Designing a nanobody against a CdiI immunity protein

The target was a CdiI immunity protein domain-containing protein from Amycolatopsis.

Target sequence: MTEFERYLRRAAEYHDDHPDQREGQAAFNQLKRERPDLAAEIRGTDLDPFDDSERLPAFLDHLATRMTRTVHLHPGKATA

Starting nanobody, numbered sequentially along the chain: EVQLVESGGGLVQAGGSLRLSCVASGITSNIKYMAWYRQPPGNERDWVATIFGKVPLYADSVKGRFTVSRDNAKNTLYLQMNSLEPEDTATYYCWDIRNQIWGQGTLVTVSS

Computed backbone of the complex, before any changes:
């Protein structure tokens, strides 16, 4: 499992726990919780999906390139 | 106890279309966060598409040809595949992001 795949699971869990938030808002808030360095880089840029969920595809594509490390003891495929 | 069952695979001529289905069942089945992967013969499993809530994402190799969609009433994820090429030949798997569950796969063969 890559860091990005784990992030997606946690973002999905976060959004289920906060159903009043938009998808972009929830995805950004979860990133801020686990990678505040990346959240700070993205905040206020054209990748920031917080107030505009239409940016979510570009945001997630960007995270997929940045969150490539394997995060389990028995990874299937390493990507970093 | 989520289970995913893919269907709709088969043999199709290049340029043709197929629609794959992934039916989710179980107490915690929730298809808001789902993905499609494919494994070409003798190769690694590659990402194809994701639906994250209402937001679809696609690999560059399938953009404009494949469409992911969801029918919540049927608890079913779809992959509409158009303009198929021999390079699309693979076993296609659905993946539940939240529960980390894979389906068993459905084979798609695209002949020239």
């Amino acid at each position: 499992m890559t860091e990005f795949e784990r992030y997606l699971r946690r973002a999905a869990e976060y959004h289920d726990d906060h159903p009043d938030q938009r998808e972009g808002q929830a995805a950004f808030n979860q990133l801020k919780r686990e990678r505040p360095d990346l959240a700070a880089e993205i905040r206020g840029t054209d990748l920031d999906p917080f107030d505009d969920s239409e940016r979510l595809p570009a945001f997630l594509d960007h995270l997929a390139t940045r969150m490539t490390r394997t995060v389990h003891l028995h990874p299937g495929k390493a990507t970093a | 106890e989520v289970q995913l069952v893919e269907s709709g695979g088969g043999l199709v001529q290049a340029g043709g279309s197929l629609r794959l289905s992934c039916v989710a069942s179980g107490i915690t089945s929730n298809i808001k966060y789902m993905a499609w992967y494919r494994q070409p013969p003798g190769n690694e499993r590659d990402w194809v598409a994701t639906i994250f809530g209402k937001v679809p994402l696609y690999a560059d190799s399938v953009k404009g040809r494949f469409t992911v969609s969801r029918d919540n009433a049927k608890n079913t994820l779809y992959l509409q595949m158009n303009s198929l090429e021999p390079e699309d030949t693979a076993t296609y798997y659905c993946w539940d992001i939240r529960n980390q569950i894979w389906g068993q796969g459905t084979l798609v063969t695209v002949s020239s």

All structures and outcomes here were predicted rather than measured, and real binding may differ.

1. The first candidate carried Q100W, in the binder's CDR3. Relative to the starting design, this change did not appreciably alter the predicted association with the target. The glutamine had rested against target M1 and R9, and the tryptophan kept both contacts while also reaching target L73. Elsewhere, binder K63 gained a salt bridge to target D61, and binder R98 lost touch with target A12. The larger side chain brought no net benefit, so the starting design remained the current lead.

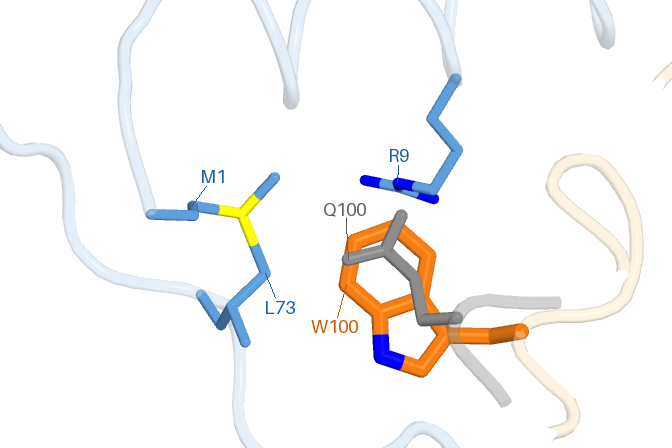
Q100W is shown with the old side chain in gray, the new one in orange, and target M1, R9 and L73 in blue. Each close-up shows one of several predicted models, with close polar atoms joined by dashes; the description keeps to bonds found in a majority of the models.

2. Once Q100Y was in the sequence, predicted affinity was about the same. Like tryptophan, tyrosine lay against target M1, R9 and L73, and it added a hydrogen bond to R9. Both aromatic residues had now extended the contact surface without improving the design, which suggested that covering more of this patch was worth little by itself. The change was not kept.

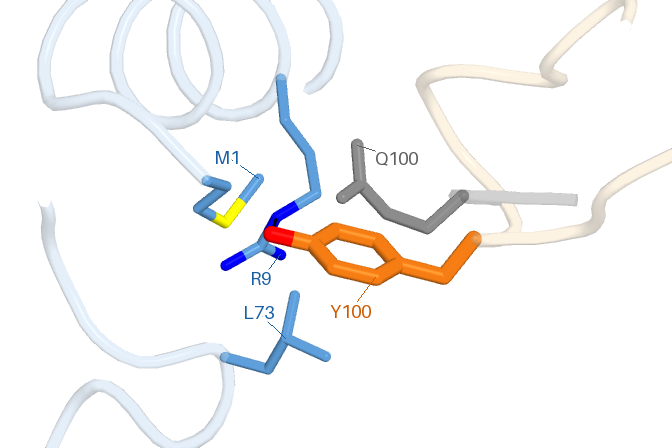
Q100Y is shown with target M1, R9 and L73.

3. With N30R, in CDR1, the modelled complex stayed about as stable as before. The asparagine had only grazed target D16, and the arginine found no lasting partner. Arginine can pair with aspartate, but a nearby opposite charge does not guarantee a salt bridge, since the side chain must also point the right way. The current lead stood.

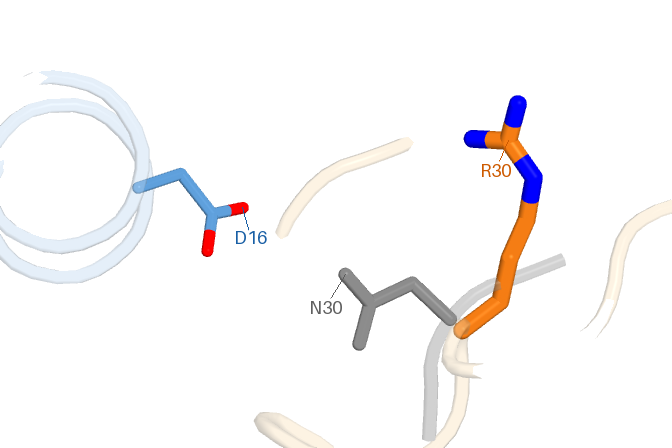
N30R is shown with target D16.

4. Our calculations indicated that S29A/K54S/Q100E, one change in each CDR, strongly favored complex formation with the target. Binder position 29 made no stable contact before or after. At position 54, serine preserved the backbone hydrogen bond to target E23 and added another through its side chain, a short hydroxyl being a good partner for a carboxylate. At position 100, glutamate gave up target M1 but stayed against target R9 and formed a salt bridge with it. Binder L57 also slipped away from target P57. The new polar interactions were plausible sources of the gain, though this candidate could not divide the credit. It became the current lead, and all three changes were carried forward.

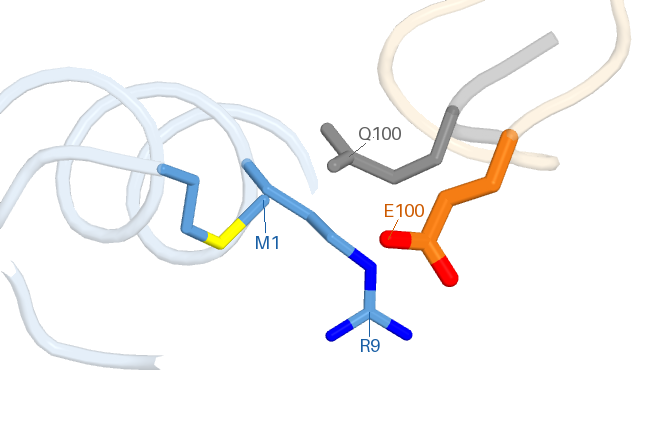
Q100E is shown with target M1 and R9.

5. Relative to the current lead, G53K in CDR2 greatly weakened the predicted association with the target. The glycine had just brushed target E23, whereas the lysine pressed against it without forming a salt bridge, and the binder shifted. Binder Y33 traded its hydrogen bond to target H15 for one to D16, binder Y37 leaned on target E5, and binder S54 lost its backbone hydrogen bond to E23. The loop probably needed the small size or backbone freedom of glycine, and G53 was retained.

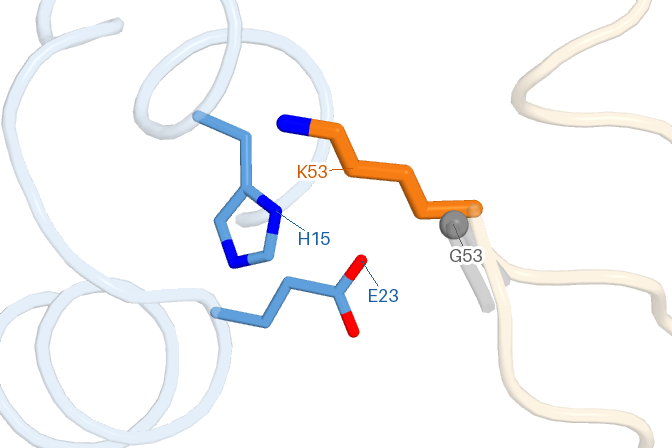
G53K is shown with target H15 and E23.

6. Once E100I was in CDR3, affinity was predicted to be lower. Isoleucine still lay against target R9, but a hydrocarbon side chain could not make the salt bridge. This candidate isolated position 100 and supported the idea that its negative charge mattered. Together with the aromatic substitutions, it suggested that R9 was better met by an opposite charge than by more nonpolar surface. E100 stayed.

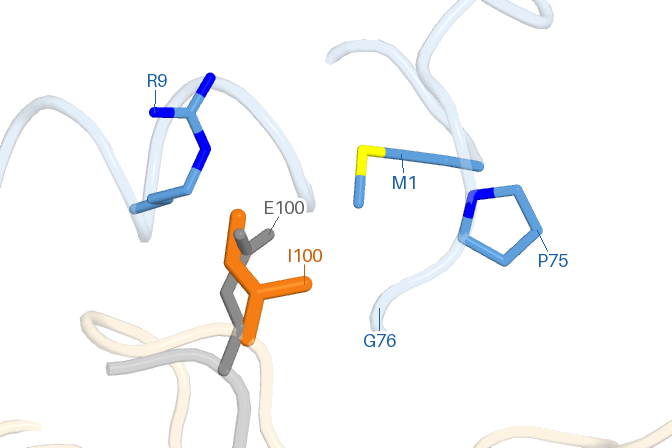
E100I is shown with target M1, R9, P75 and G76.

7. Owing to F52V, in CDR2, the modelled complex weakened sharply. The phenylalanine had covered a nonpolar patch formed by the target's helical residues L8, A11, A12 and L60. With valine, the binder could not be placed reliably, so there were no new contacts to interpret. Alanines leave a shallow surface on a helix that a broad ring can fill, and valine was probably too short to do so. The change was rejected.

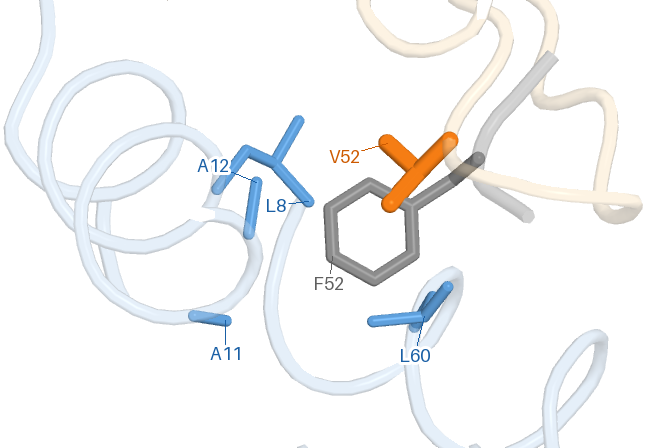
F52V is shown with target L8, A11, A12 and L60.

8. Our calculations indicated that I31T, in CDR1, favored complex formation with the target. Neither isoleucine nor threonine made a persistent contact there, but the neighboring binder residue K32 recovered a salt bridge to target D16 that had been present in the starting design. Threonine may have helped the loop settle in a way that presented K32 better, although its own contacts did not explain the gain. This candidate became the current lead.

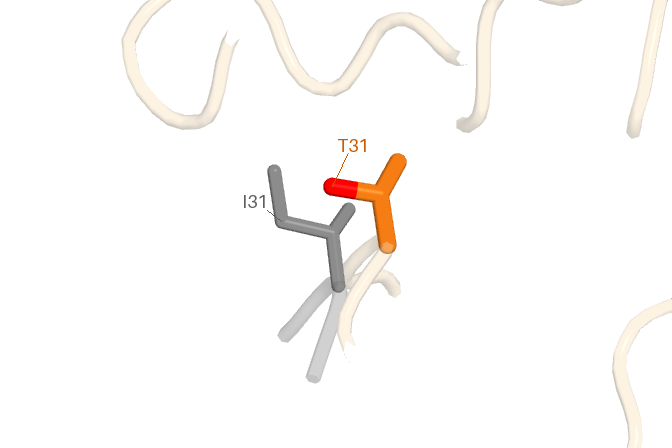
I31T is shown with no target residue near enough to be drawn.

9. Relative to the current lead, L57K in CDR2 severely weakened the computed association with the target. The leucine had sat against target L60, part of the same nonpolar surface used by binder F52. The lysine variant gave no trustworthy binding arrangement. A likely reason was the cost of replacing a snug contact between leucines with a charged group that prefers to remain in water. L57 was kept.

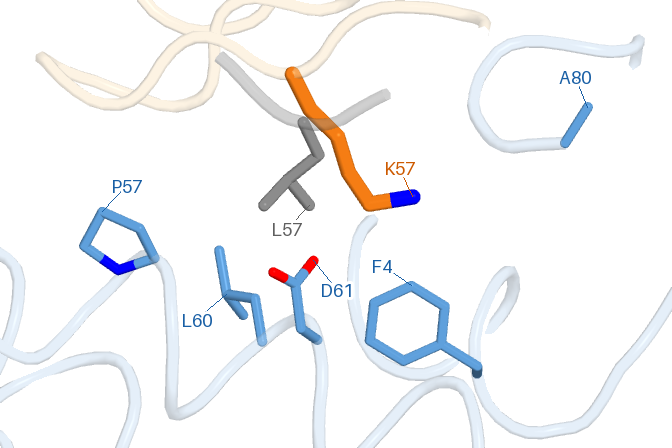
L57K is shown with target F4, P57, L60, D61 and A80.

10. Once R98P was in CDR3, expected affinity was lower. The arginine had stretched across target A12 and E13 and formed a salt bridge with D16. Proline touched D16 but offered it no charge, and the binder moved. New contacts arose between binder Y33 and target H15, binder F52 and target L56, and binder L57 and target L8. In exchange, the binder lost K32's salt bridge to target D16, Y37's hydrogen bond to target E5, and I97's contact with target L8. The new packing apparently could not repay these losses, and the current lead was unchanged.

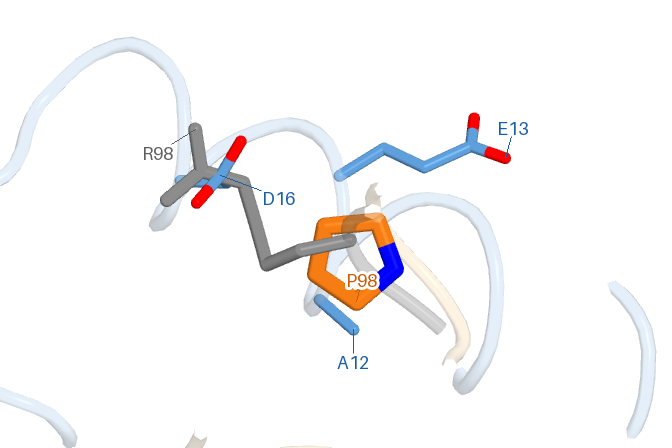
R98P is shown with target A12, E13 and D16, with the old binder laid onto the new pose.

11. Owing to R98G, the predicted complex weakened greatly. Glycine only skimmed target E13, and the binder again shifted. As with proline, the links from binder K32 to target D16 and from binder Y37 to target E5 disappeared, and this time binder F52 also lost target A12. Removing the side chain thus disturbed contacts well beyond CDR3, suggesting that R98 helped hold the whole binder in register. The change was discarded.

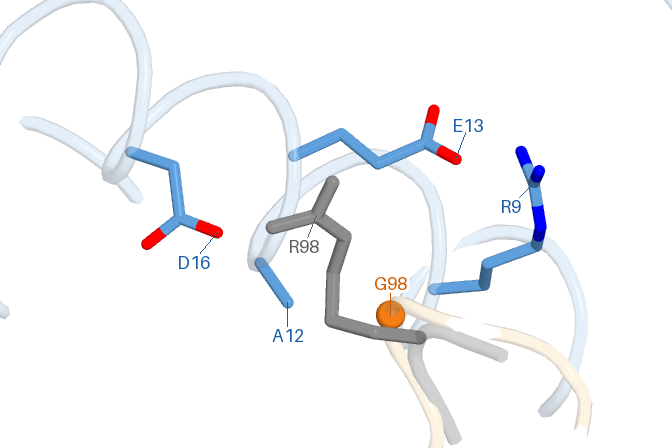
R98G is shown with target R9, A12, E13 and D16.

12. Our calculations indicated that R98Y strongly disfavored complex formation with the target. Where arginine had spanned target A12, E13 and D16, tyrosine left the binder without a dependable placement. A rigid residue, a tiny one and a large aromatic one had now all fallen short. The simplest inference was that this acidic stretch of helix called for both reach and positive charge, and R98 remained.

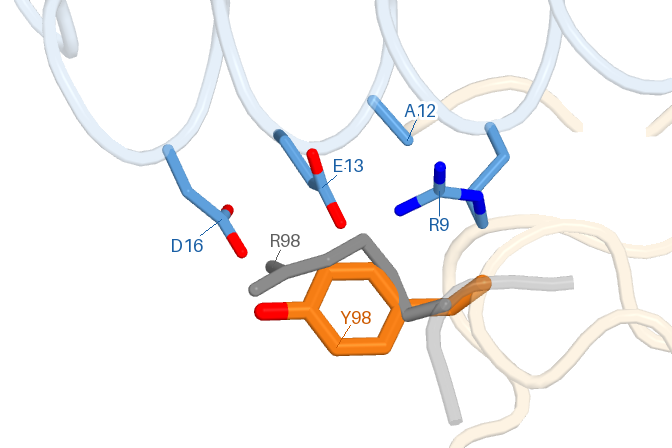
R98Y is shown with target R9, A12, E13 and D16.

13. Relative to the current lead, Y33K in CDR1 made the predicted association with the target much weaker. The tyrosine had rested on target A12, and with lysine no convincing complex emerged. Although target D16 was nearby, a flexible, charged chain seemed a poor substitute for a flat ring over a small nonpolar residue. The change was not carried forward.

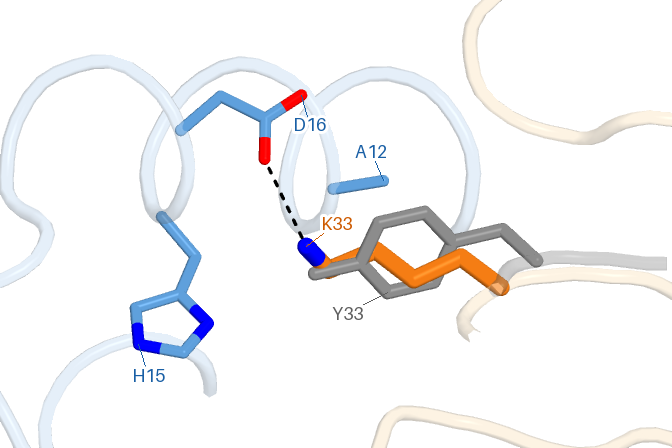
Y33K is shown with target A12, H15 and D16.

14. Once F52V/V55A/N99K was in the sequence, altering CDR2 and CDR3, computed affinity was lower. Binder V52 held on to target L60 but no longer reached L8, A11 or A12. Binder A55 kept target L56 and P57 while losing L60, and position 99 had no regular partner in either form. The binder shifted, bringing its L57 against target D61 and breaking both K32's salt bridge to target D16 and S54's hydrogen bonding to target E23. F52V was the likeliest cause, having been harmful alone, but the effects of the other two changes could not be separated here. The current lead stood.

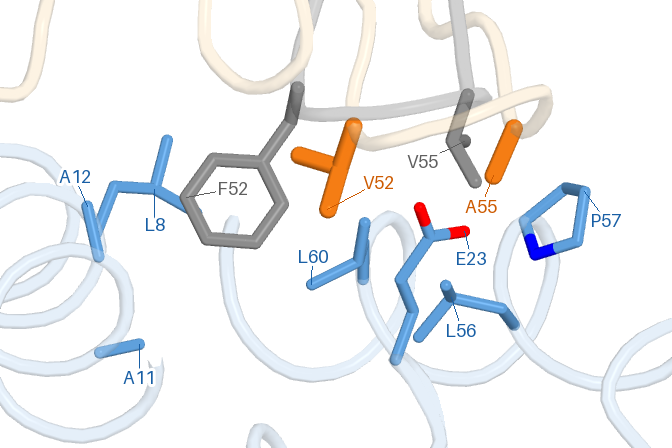
F52V/V55A is shown with target L8, A11, A12, E23, L56, P57 and L60.

15. Owing to Y33L, the modelled complex weakened. Leucine contacted target L8 and R9 in place of A12, and the binder changed position. Binder K32 lost its salt bridge to target D16, binder S54 its backbone hydrogen bond to target E23, and binder I97 its contact with target L8. Leucine was less damaging than lysine had been, but nonpolar character alone seemed insufficient, and the shape of the ring probably mattered too. Y33 stayed.

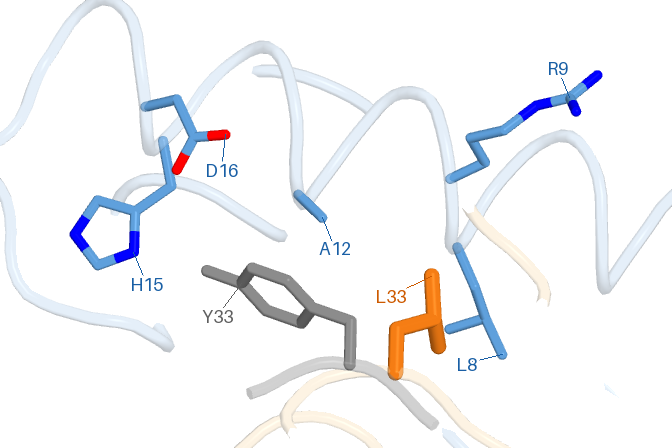
Y33L is shown with target L8, R9, A12, H15 and D16.

16. Our calculations indicated that Y33F/G53P/L57F, in CDR1 and CDR2, strongly disfavored complex formation with the target. Each new residue actually touched more of the surface. Binder F33 added target H15 to A12, binder P53 settled against target E23, and binder F57 reached target F4 and L8 as well as L60. However, binder F52 and I97 both lost target L8, and binder R98 lost target A12. The larger ring at 57 may have crowded its neighbors, proline may have strained the loop, or the tyrosine hydroxyl may have been missed. No single change could be blamed, and none was kept.

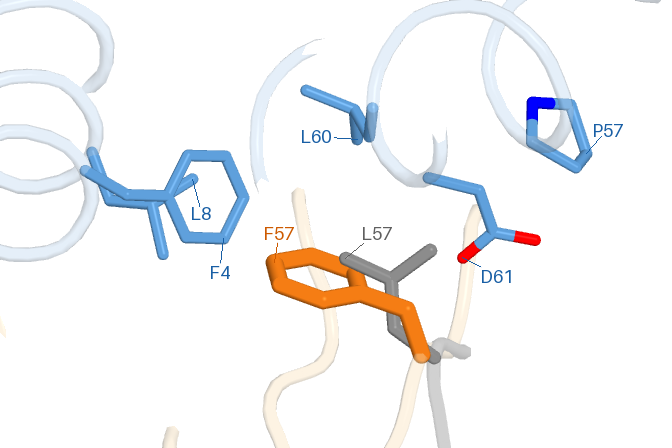
L57F is shown with target F4, L8, P57, L60 and D61.

17. Relative to the current lead, V55A alone strengthened the predicted association with the target. This CDR2 valine had contacted target L56, P57 and L60, and alanine kept L56 and P57 while releasing L60. The contacts did not explain the improvement, though a smaller side chain may have let the loop sit more comfortably. The same change had appeared in candidate 14, where its companions had presumably masked any benefit. This time it was kept.

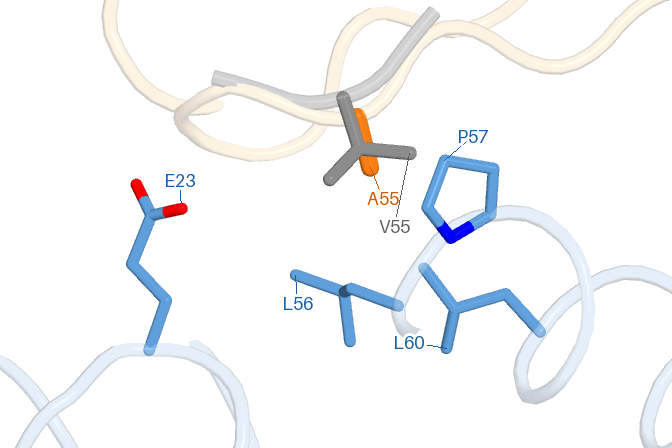
V55A is shown with target E23, L56, P57 and L60.

Candidate 17 was the best design overall. It carried S29A/I31T/K54S/V55A/Q100E, had a confidently modelled interface, and was predicted to bind far better than the starting nanobody.

Final sequence: EVQLVESGGGLVQAGGSLRLSCVASGITANTKYMAWYRQPPGNERDWVATIFGSAPLYADSVKGRFTVSRDNAKNTLYLQMNSLEPEDTATYYCWDIRNEIWGQGTLVTVSS

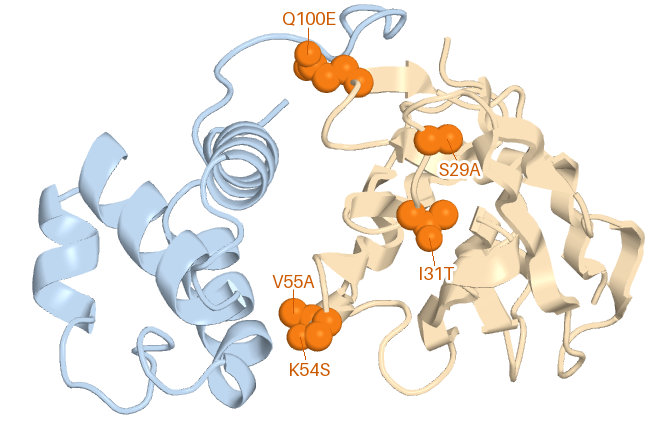
The whole final complex is shown with the target in pale blue, the binder in pale orange, and the side chains that differ from the start as orange spheres.

The predictions favored a binder with a well-fitted nonpolar center. Binder F52 spread its ring over target L8, A11, A12 and L60, binder Y33 laid another ring on A12, and binder L57 met target F4 and L60. Beside them, alanine suited binder position 55 better than valine against target L56 and P57. The final model also placed binder I97 on target L8 and R9, binder W95 on target H74 and P75, and binder framework residue W102 on H74, although these positions were never varied.

Around that center, the predictions favored matched charges and hydrogen bonds. Arginine at binder position 98 bridged to target E13 and D16, and glutamate at 100 paired with target R9. Serine at 54, never tested alone, hydrogen-bonded to target E23, while binder framework residue Y37 did the same with target E5. Threonine was preferred to isoleucine at 31, apparently indirectly, though the accompanying salt bridge from binder K32 was not a firm feature of the final interface.

The predictions argued against shrinking binder F52, replacing R98, removing the ring at 33 or the charge at 100, and putting lysine at 33, 53 or 57, with glycine the safest choice at 53. Extra contact was not enough by itself, and the favored designs kept the central rings seated while giving the target's surrounding charges well-placed partners.